Designing an antibody against Gp29

A phenylalanine sits on a loop of the Gp29 protein, and side chains from both halves of an antibody Fv gather around its ring. That Fv is our starting design, and Gp29 is the target.

Target sequence: MFRVDFIDIGASNKNFSKYIKEINHENLYHAVKPYLQSRNIWFTCRDGEGVVFAGFQTVGKFKVIIEI

Starting design: VH: QVQLVQSGAEVKKPGASVKVSCKASGYTFKLALINWVRQATGQGLEWMGWILTGFDHTGYAQKFQGRVTMTRNTSISTAYMELSSLRSEDTAVYYCARLDSEVSGSSLGYWGQGTTVTVSS VL: QSVLTQPPSVSAAPGQKVTISCSGSSSNIGAQYVSWYQQLPGTAPKLLIYDDDDRPSGIPDRFSGSKSGTSATLGITGLQTGDEADYYCGTRDKNNPQDFVFGGGTKLTVL

Co-folded model of the target and the binder:
Amino acid sequence: MFRVDFIDIGASNKNFSKYIKEINHENLYHAVKPYLQSRNIWFTCRDGEGVVFAGFQTVGKFKVIIEI
Amino acid sequence: QVQLVQSGAEVKKPGASVKVSCKASGYTFKLALINWVRQATGQGLEWMGWILTGFDHTGYAQKFQGRVTMTRNTSISTAYMELSSLRSEDTAVYYCARLDSEVSGSSLGYWGQGTTVTVSS
Amino acid sequence: QSVLTQPPSVSAAPGQKVTISCSGSSSNIGAQYVSWYQQLPGTAPKLLIYDDDDRPSGIPDRFSGSKSGTSATLGITGLQTGDEADYYCGTRDKNNPQDFVFGGGTKLTVL
């Protein structure tokens, strides 16, 4: 299990956390979809630091935390 | 207003590398997604990849994977594209481009003026 | 060649109408926004149409975009000699959303 802290998601700049079993597109998409309107949501993640995109637009960030 | 100003023309020999710069002004360079696009003489536009200037995140078109490196220097608001092992087929105009936030997040609204790179013996 | 297919060239007389097609697939044109770019000789590309059919400020309404199924169309009415340029469609693929792709381009000649 990972804790994922989502930061400034969407137009309302929502901040929230989710527990995600596996870090992949499907699980990240499911977590952010309620706050975003775009047909083209995608993600980058390196060294536990992530960015959420809608097309060429950044629409938020996230951090991946491994809780013990 | 956003402006993208690119470095000057380059002439290179096969096997060399070239590094093109793209200086941004009129916006916060941090967390900007800068795209690189090239165009050979008489040919179409070819998307090469992107760099996210706030992080060391990049994405490269498969064709250029292994030969292209995109970097940045945030203190001078500048993105770079380096292409190695140059061949005559790499002779092209190289553009940087980004979205226009006043228009659309799904299109490339701002373009640099282009940098001509000529690869010849 | 590109996965987005455009005719290599089109031509028409001043004052006439022309259309430029961009054919793709259900995962790109069928699922994603299409944009169009004009490139006048010796210049950088310029965004002409975004989000399938919208015009940026300063683009006259004689330029139009439309989409049906897996094909997008750029329409130009009242052709002027200054419209002589190369035109490109561009989009993404829902199965590879990090990448962008341009069509092969269409040269418009105004005769």
């Amino acid at each position: 299990m990972f804790r994922v802290d989502f930061i400034d998601i969407g137009a309302s700049n929502k901040n929230f956390s989710k527990y995600i079993k596996e870090i992949n597109h499907e699980n990240l998409y499911h977590a952010v979809k309620p706050y975003l309107q775009s047909r083209n949501i995608w993600f980058t993640c390196r060294d536990g630091e992530g960015v959420v995109f809608a097309g060429f637009q950044t629409v938020g960030k996230f951090k991946v935390i491994i809780e013990i | 207003q956003v402006q993208l100003v690119q470095s000057g023309a380059e002439v290179k020999k096969p096997g060399a590398s070239v590094k093109v710069s793209c200086k941004a002004s009129g916006y916060t360079f941090k967390l900007a997604l800068i795209n690189w696009v090239r165009q050979a003489t008489g040919q179409g536009l070819e998307w090469m990849g992107w760099i996210l200037t706030g992080f060391d995140h990049t994405g490269y078109a498969q064709k250029f994977q292994g030969r292209v490196t995109m970097t940045r220097n945030t203190s001078i608001s500048t993105a770079y594209m380096e292409l190695s092992s140059l061949r005559s087929e790499d002779t092209a105009v190289y553009y940087c481009a980004r979205l226009d936030s006043e228009v659309s997040g799904s299109s490339l609204g701002y373009w640099g003026q282009g940098t001509t790179v000529t690869v010849s013996s | 060649q590109s996965v987005l297919t455009q005719p290599p060239s089109v031509s028409a007389a001043p004052g006439q109408k022309v259309t430029i097609s961009c054919s793709g697939s259900s995962s790109n044109i069928g699922a994603q926004y299409v944009s169009w770019y004009q490139q006048l000789p010796g210049t950088a590309p310029k965004l002409l149409i975004y989000d399938d059919d919208d015009r940026p400020s300063g683009i006259p309404d004689r330029f139009s975009g439309s989409k049906s199924g897996t094909s997008a169309t750029l329409g130009i009415t009242g052709l002027q000699t200054g419209d002589e340029a190369d035109y490109y469609c561009g989009t993404r693929d829902k199965n590879n959303p990090q990448d962008f792709v341009f069509g092969g381009g269409t040269k418009l000649t105004v005769l």

All structures and outcomes here are predictions from a model, and none has been checked at the bench. Antibody residues are marked HC (heavy chain) or LC (light chain) and numbered sequentially along each chain, not by an antibody scheme. Unmarked residues belong to Gp29.

The phenylalanine is Phe56. The site also includes Trp42, Val51 and Phe53 on strands, and a polar loop of Ser38, Arg39 and Asn40. Each round makes one mutation in the template, the best design so far.

Problem: LC Gln98, in CDR-L3, lies against Trp42. What does Q98I do?

Solution: Computed binding goes down, and the template stays. The model cannot place this variant reliably, so a poor fit for the branched isoleucine is only a guess.

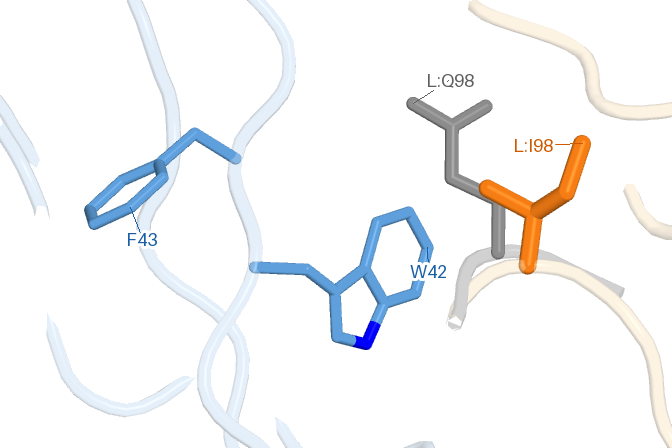
LC Q98I beside Trp42 and Phe43, with the old side chain in gray, the new one in orange and target residues in blue. Dashes in these pictures mark polar contacts in a single prediction; the discussion ignores those that don't recur across predictions.

Problem: HC Phe55, in CDR-H2, rests on Val51 and Lys61. How does the smaller, more polar ring of F55H fare?

Solution: Computed binding holds about level, so the template is unchanged. Histidine only grazes those residues, which suggests that close packing here contributes little.

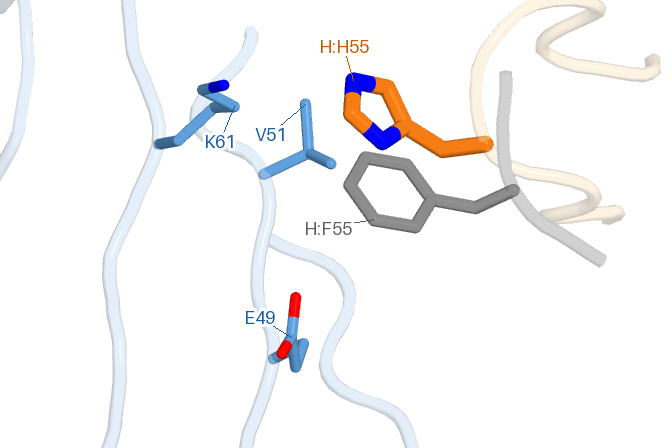
HC F55H with Glu49, Val51 and Lys61.

Problem: LC Phe100, in CDR-L3, packs against Phe56. What happens with F100D?

Solution: Computed binding goes down sharply. No dependable pose emerges, but trading an aromatic partner for a charge beside a hydrophobic ring is a likely cost.

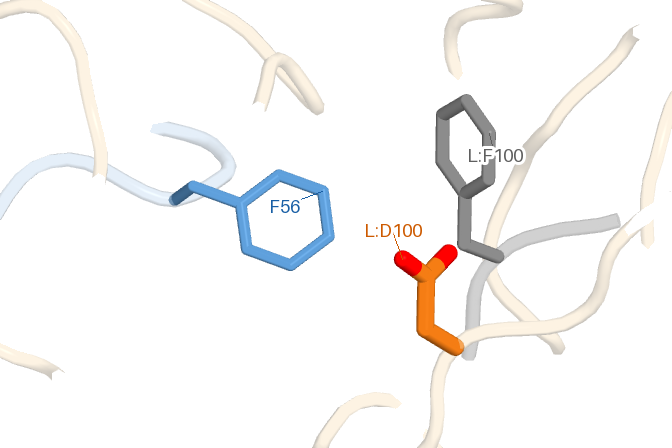
LC F100D next to Phe56.

Problem: HC Asn35, in CDR-H1, also touches Phe56. What if N35Y puts a ring there?

Solution: Down goes computed binding. The structure is uncertain, though tyrosine may simply need more room than asparagine leaves.

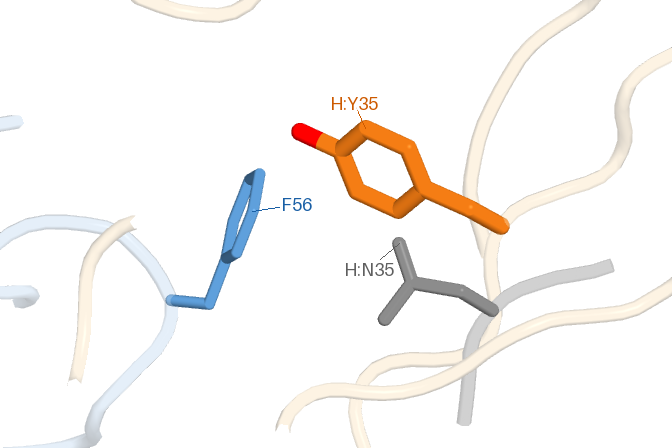
HC N35Y next to Phe56.

Problem: HC Leu52, in CDR-H2, covers Val51 and Phe53. Does changing to its isomer, L52I, matter?

Solution: It does: computed binding goes down, and the model settles on no clear pose. The two side chains are similarly hydrophobic, so the position of the branch probably makes the difference.

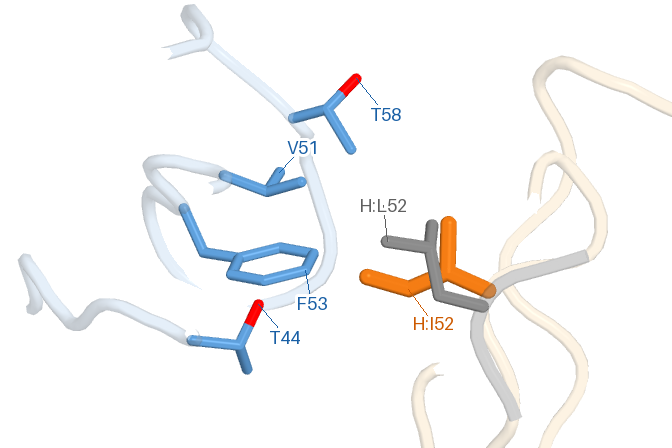
HC L52I laid onto the template's pose, with Thr44, Val51, Phe53 and Thr58.

Problem: LC Gln32, in CDR-L1, just brushes Arg39 and Asn40. What comes of Q32L?

Solution: This round sends computed binding down. The new contacts cannot be trusted, but a side chain unable to form hydrogen bonds may be a poor neighbor for this polar loop.

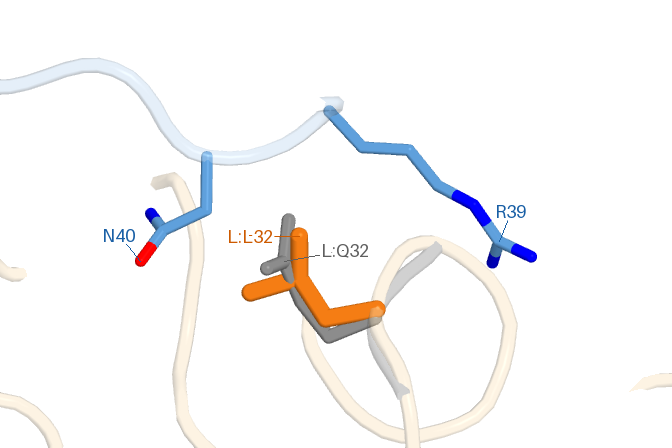
LC Q32L laid onto the template's pose, with Arg39 and Asn40.

Problem: HC Ser106, in CDR-H3, makes glancing contact with Phe56. How about S106R?

Solution: Computed binding goes down, leaving the starting design as the template. With no reliable pose, we can only suspect that arginine's length or charge is hard to accommodate.

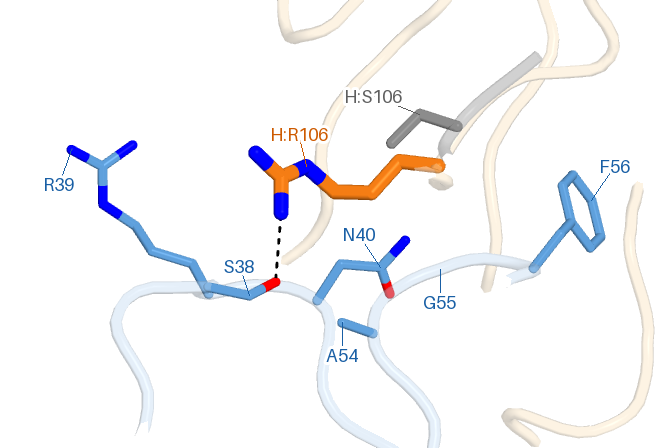
HC S106R with Ser38, Arg39, Asn40, Ala54, Gly55 and Phe56.

Problem: HC Gly105, in CDR-H3, forms a backbone-to-backbone hydrogen bond with Phe56. What happens when G105E gives it a side chain?

Solution: Computed binding goes up by a wide margin, and this variant becomes the template. Glutamate keeps the backbone bond, adds a hydrogen bond to Ser38 and lies against Ala54. It probably suits the spot because its carbon stem can pack while its polar tip reaches a partner.

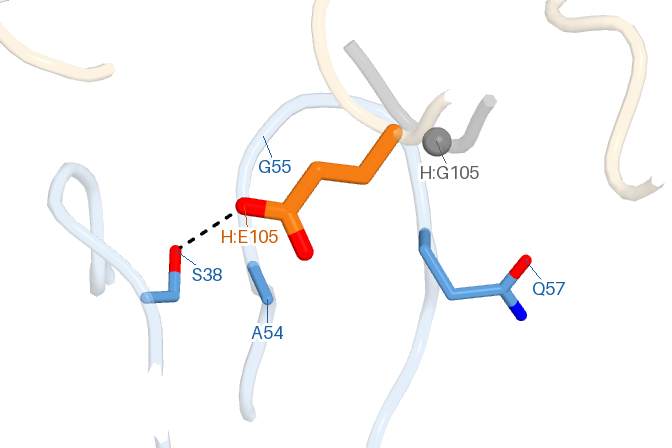
HC G105E with Ser38, Ala54, Gly55 and Gln57.

Problem: In this template, HC Phe55 contacts Glu49, Val51 and Lys61. What does F55L do?

Solution: Computed binding goes up, and the mutation is carried forward. Leucine merely skims Val51, so its own contacts do not explain the gain. Elsewhere, the backbone of HC Leu31 gains a hydrogen bond to Thr58, hinting that removing the ring lets the neighboring loop settle differently.

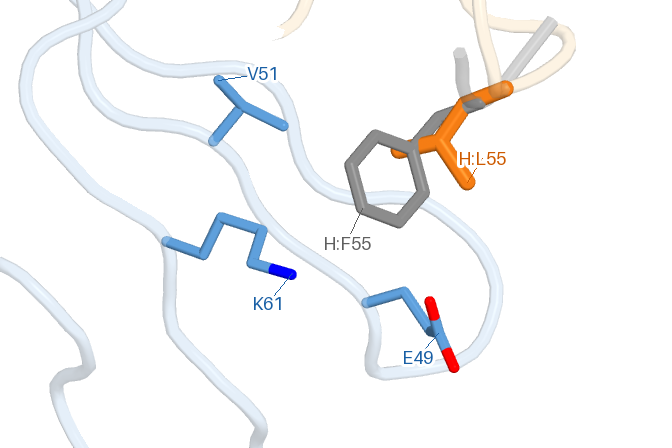
HC F55L with Glu49, Val51 and Lys61.

Problem: HC Glu105 bonds to Ser38 and the Phe56 backbone, and touches Ala54. How does E105F compare?

Solution: Computed binding goes down steeply, so glutamate stays. The ring packs against Ala54 and Gln57, and the backbone bond survives, but the Ser38 bond is gone. HC His57 also loses contact with Cys45, and LC Gln32 loses a bond to Arg39. Bulk apparently cannot replace the polar tip.

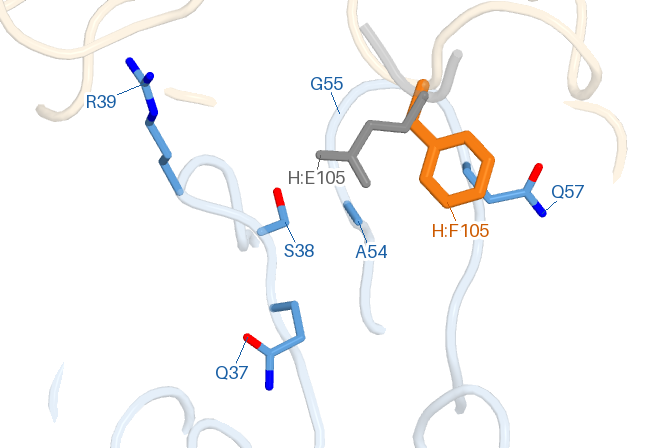
HC E105F with Gln37, Ser38, Arg39, Ala54, Gly55 and Gln57.

Problem: In the template, LC Gln32 hydrogen-bonds to the backbone of Arg39. What follows from Q32Y?

Solution: Computed binding goes far down. Tyrosine leans on Asn40 without making that bond, LC Arg92 loses its hold on Asn40, and HC His57 leaves Cys45. As with leucine, the likely trouble is a poorer match to the polar loop.

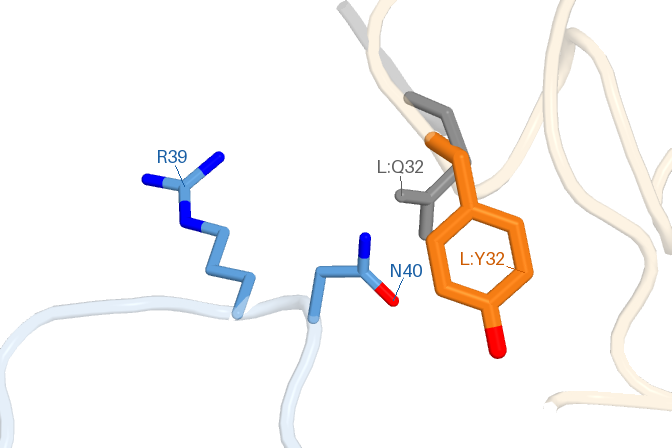
LC Q32Y with Arg39 and Asn40.

Problem: LC Arg92, in CDR-L3, hydrogen-bonds to Asn40 and lies across Asn40, Gly55 and Phe56. What if R92G removes the side chain?

Solution: That takes computed binding down a long way. Glycine holds no lasting contact with the target, and HC Asn35 slips off Phe56, although LC Gln32 gains packing against Asn40. This space seems to need filling.

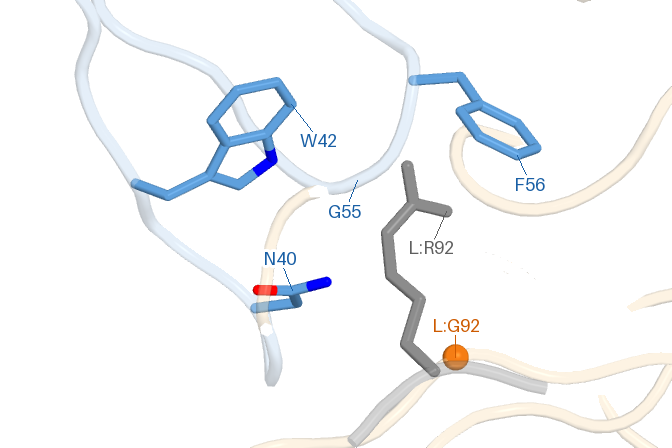
LC R92G with Asn40, Trp42, Gly55 and Phe56.

Problem: HC Leu33, in CDR-H1, nestles among Trp42, Phe53 and Phe56. What is the effect of L33E?

Solution: Computed binding goes down heavily. The pose is unresolved, but burying a carboxylate among aromatic rings would be expected to cost it its water with little in return.

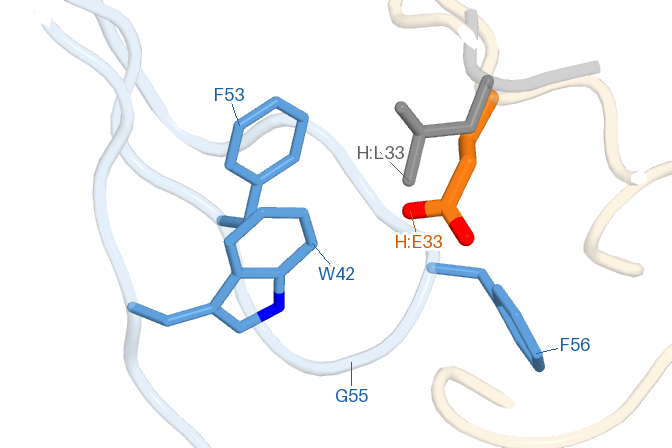
HC L33E laid onto the template's pose, with Trp42, Phe53, Gly55 and Phe56.

Problem: LC Gln98 still rests on Trp42. How does an aromatic neighbor, Q98Y, fare?

Solution: Computed binding goes down a great deal. Tyrosine keeps the Trp42 contact and even adds a hydrogen bond to the Phe43 backbone, so the contacts do not account for the loss.

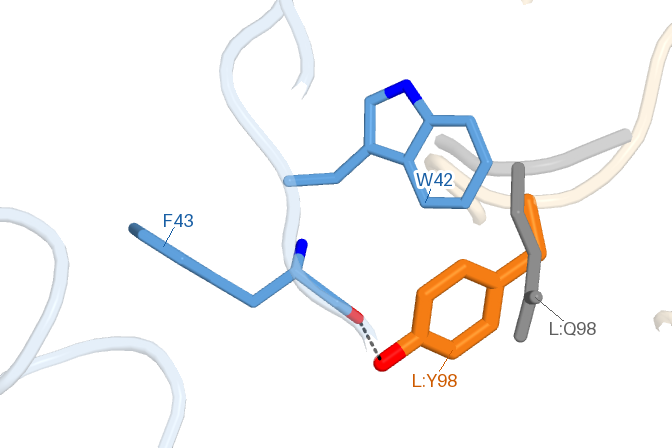
LC Q98Y with Trp42 and Phe43.

Problem: LC Arg92 offers both a bond to Asn40 and packing over Asn40, Gly55 and Phe56. What happens with R92F?

Solution: Up goes computed binding, and the mutation joins the template. Phenylalanine gives up the hydrogen bond but covers the same residues, while LC Gln32 now packs against Arg39 and Asn40. Taken with the glycine result, this suggests that coverage matters more here than charge or hydrogen bonding.

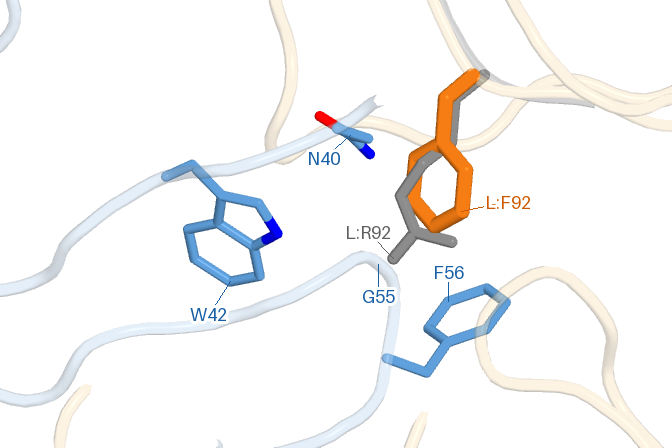
LC R92F with Asn40, Trp42, Gly55 and Phe56.

Problem: HC Ser107, in CDR-H3, scarcely reaches Phe56. What does the longer side chain of S107R do?

Solution: Computed binding goes down, and serine is retained. Arginine finds no stable partner on the target. HC Leu31 gains contact with Lys61 and the HC Glu102 backbone bonds to Gln57, but LC Gln32 stops packing against Arg39. These mixed shifts offer no clear cause.

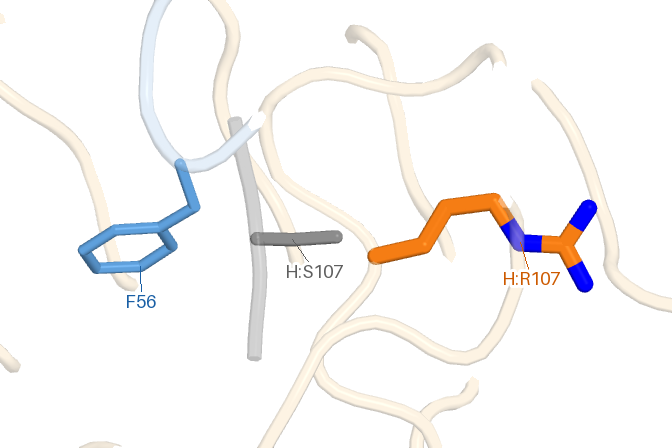
HC S107R near Phe56.

Problem: HC Asn35 remains against Phe56. What about N35F, a ring without tyrosine's hydroxyl?

Solution: Computed binding goes down sharply, although the new ring still touches Phe56. Both aromatic replacements lose ground, which points to limited room or to a role for asparagine's amide.

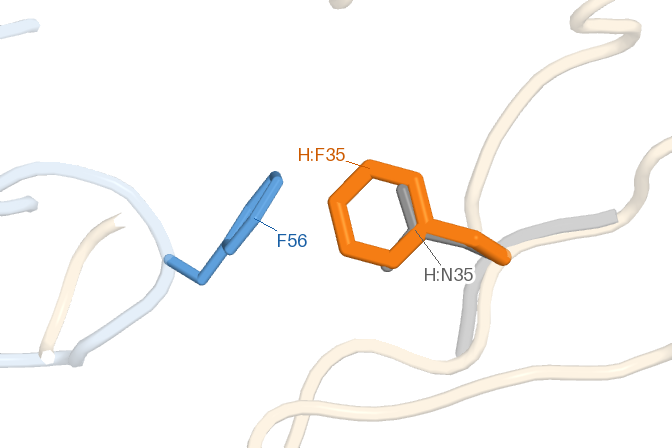
HC N35F next to Phe56.

Problem: HC Leu33 touches Trp42, Phe53 and Phe56. Does L33I change anything?

Solution: Computed binding stays about the same, and the template keeps leucine. Isoleucine trades Trp42 for Gln57, and new contacts join HC Trp50 to Phe53, HC Leu52 to Thr58 and HC Glu105 to Gln57. The interface seems able to adjust around a similar hydrophobic side chain.

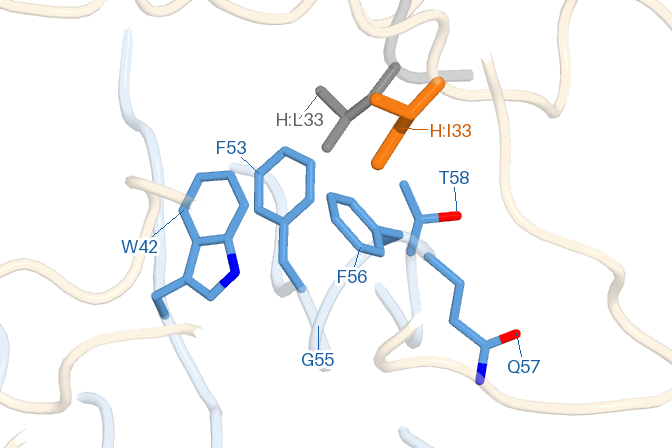
HC L33I with Trp42, Phe53, Gly55, Phe56, Gln57 and Thr58.

The best design of the series carries HC G105E, HC F55L and LC R92F. Its computed binding is far above that of the start, and its interface is modelled with confidence.

Final design: VH: QVQLVQSGAEVKKPGASVKVSCKASGYTFKLALINWVRQATGQGLEWMGWILTGLDHTGYAQKFQGRVTMTRNTSISTAYMELSSLRSEDTAVYYCARLDSEVSESSLGYWGQGTTVTVSS VL: QSVLTQPPSVSAAPGQKVTISCSGSSSNIGAQYVSWYQQLPGTAPKLLIYDDDDRPSGIPDRFSGSKSGTSATLGITGLQTGDEADYYCGTFDKNNPQDFVFGGGTKLTVL

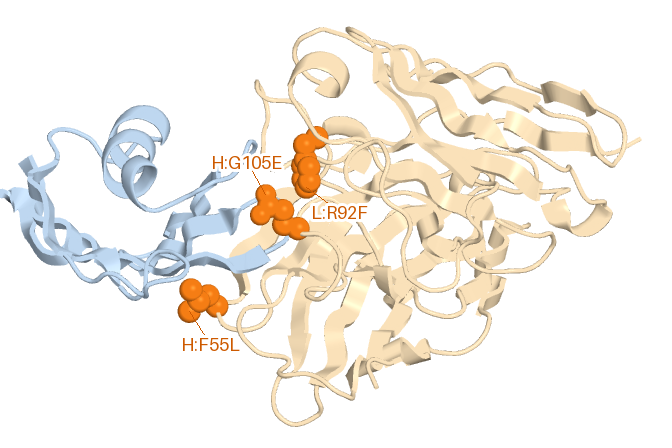
The final complex, with Gp29 in pale blue, the antibody in pale orange and the side chains changed by HC G105E, HC F55L and LC R92F as orange spheres.

So what does Gp29 want from a binder? The predictions favor a snug, mostly hydrophobic cradle for Phe56: phenylalanines at LC 92 and LC 100, leucine or isoleucine at HC 33, and the small HC Asn35. Leucine is favored at HC 52, over Val51 and Phe53, and at HC 55, where it outranks both rings tried. In the model, HC Leu99 and HC Leu108 complete the cradle, HC Trp50 and LC Pro97 meet Trp42, and HC His57 bonds to Thr44, though no round tests them.

Along the polar loop, the predictions favor hydrogen-bonding partners: glutamate at HC 105 for Ser38, and glutamine at LC 32 for the Arg39 backbone. Glutamine is also preferred at LC 98, beside Trp42. They argue against acids at HC 33 or LC 100, arginine at HC 106 or HC 107, an empty space at LC 92, and rings at HC 35, HC 105, LC 32 or LC 98, even where a ring adds a contact.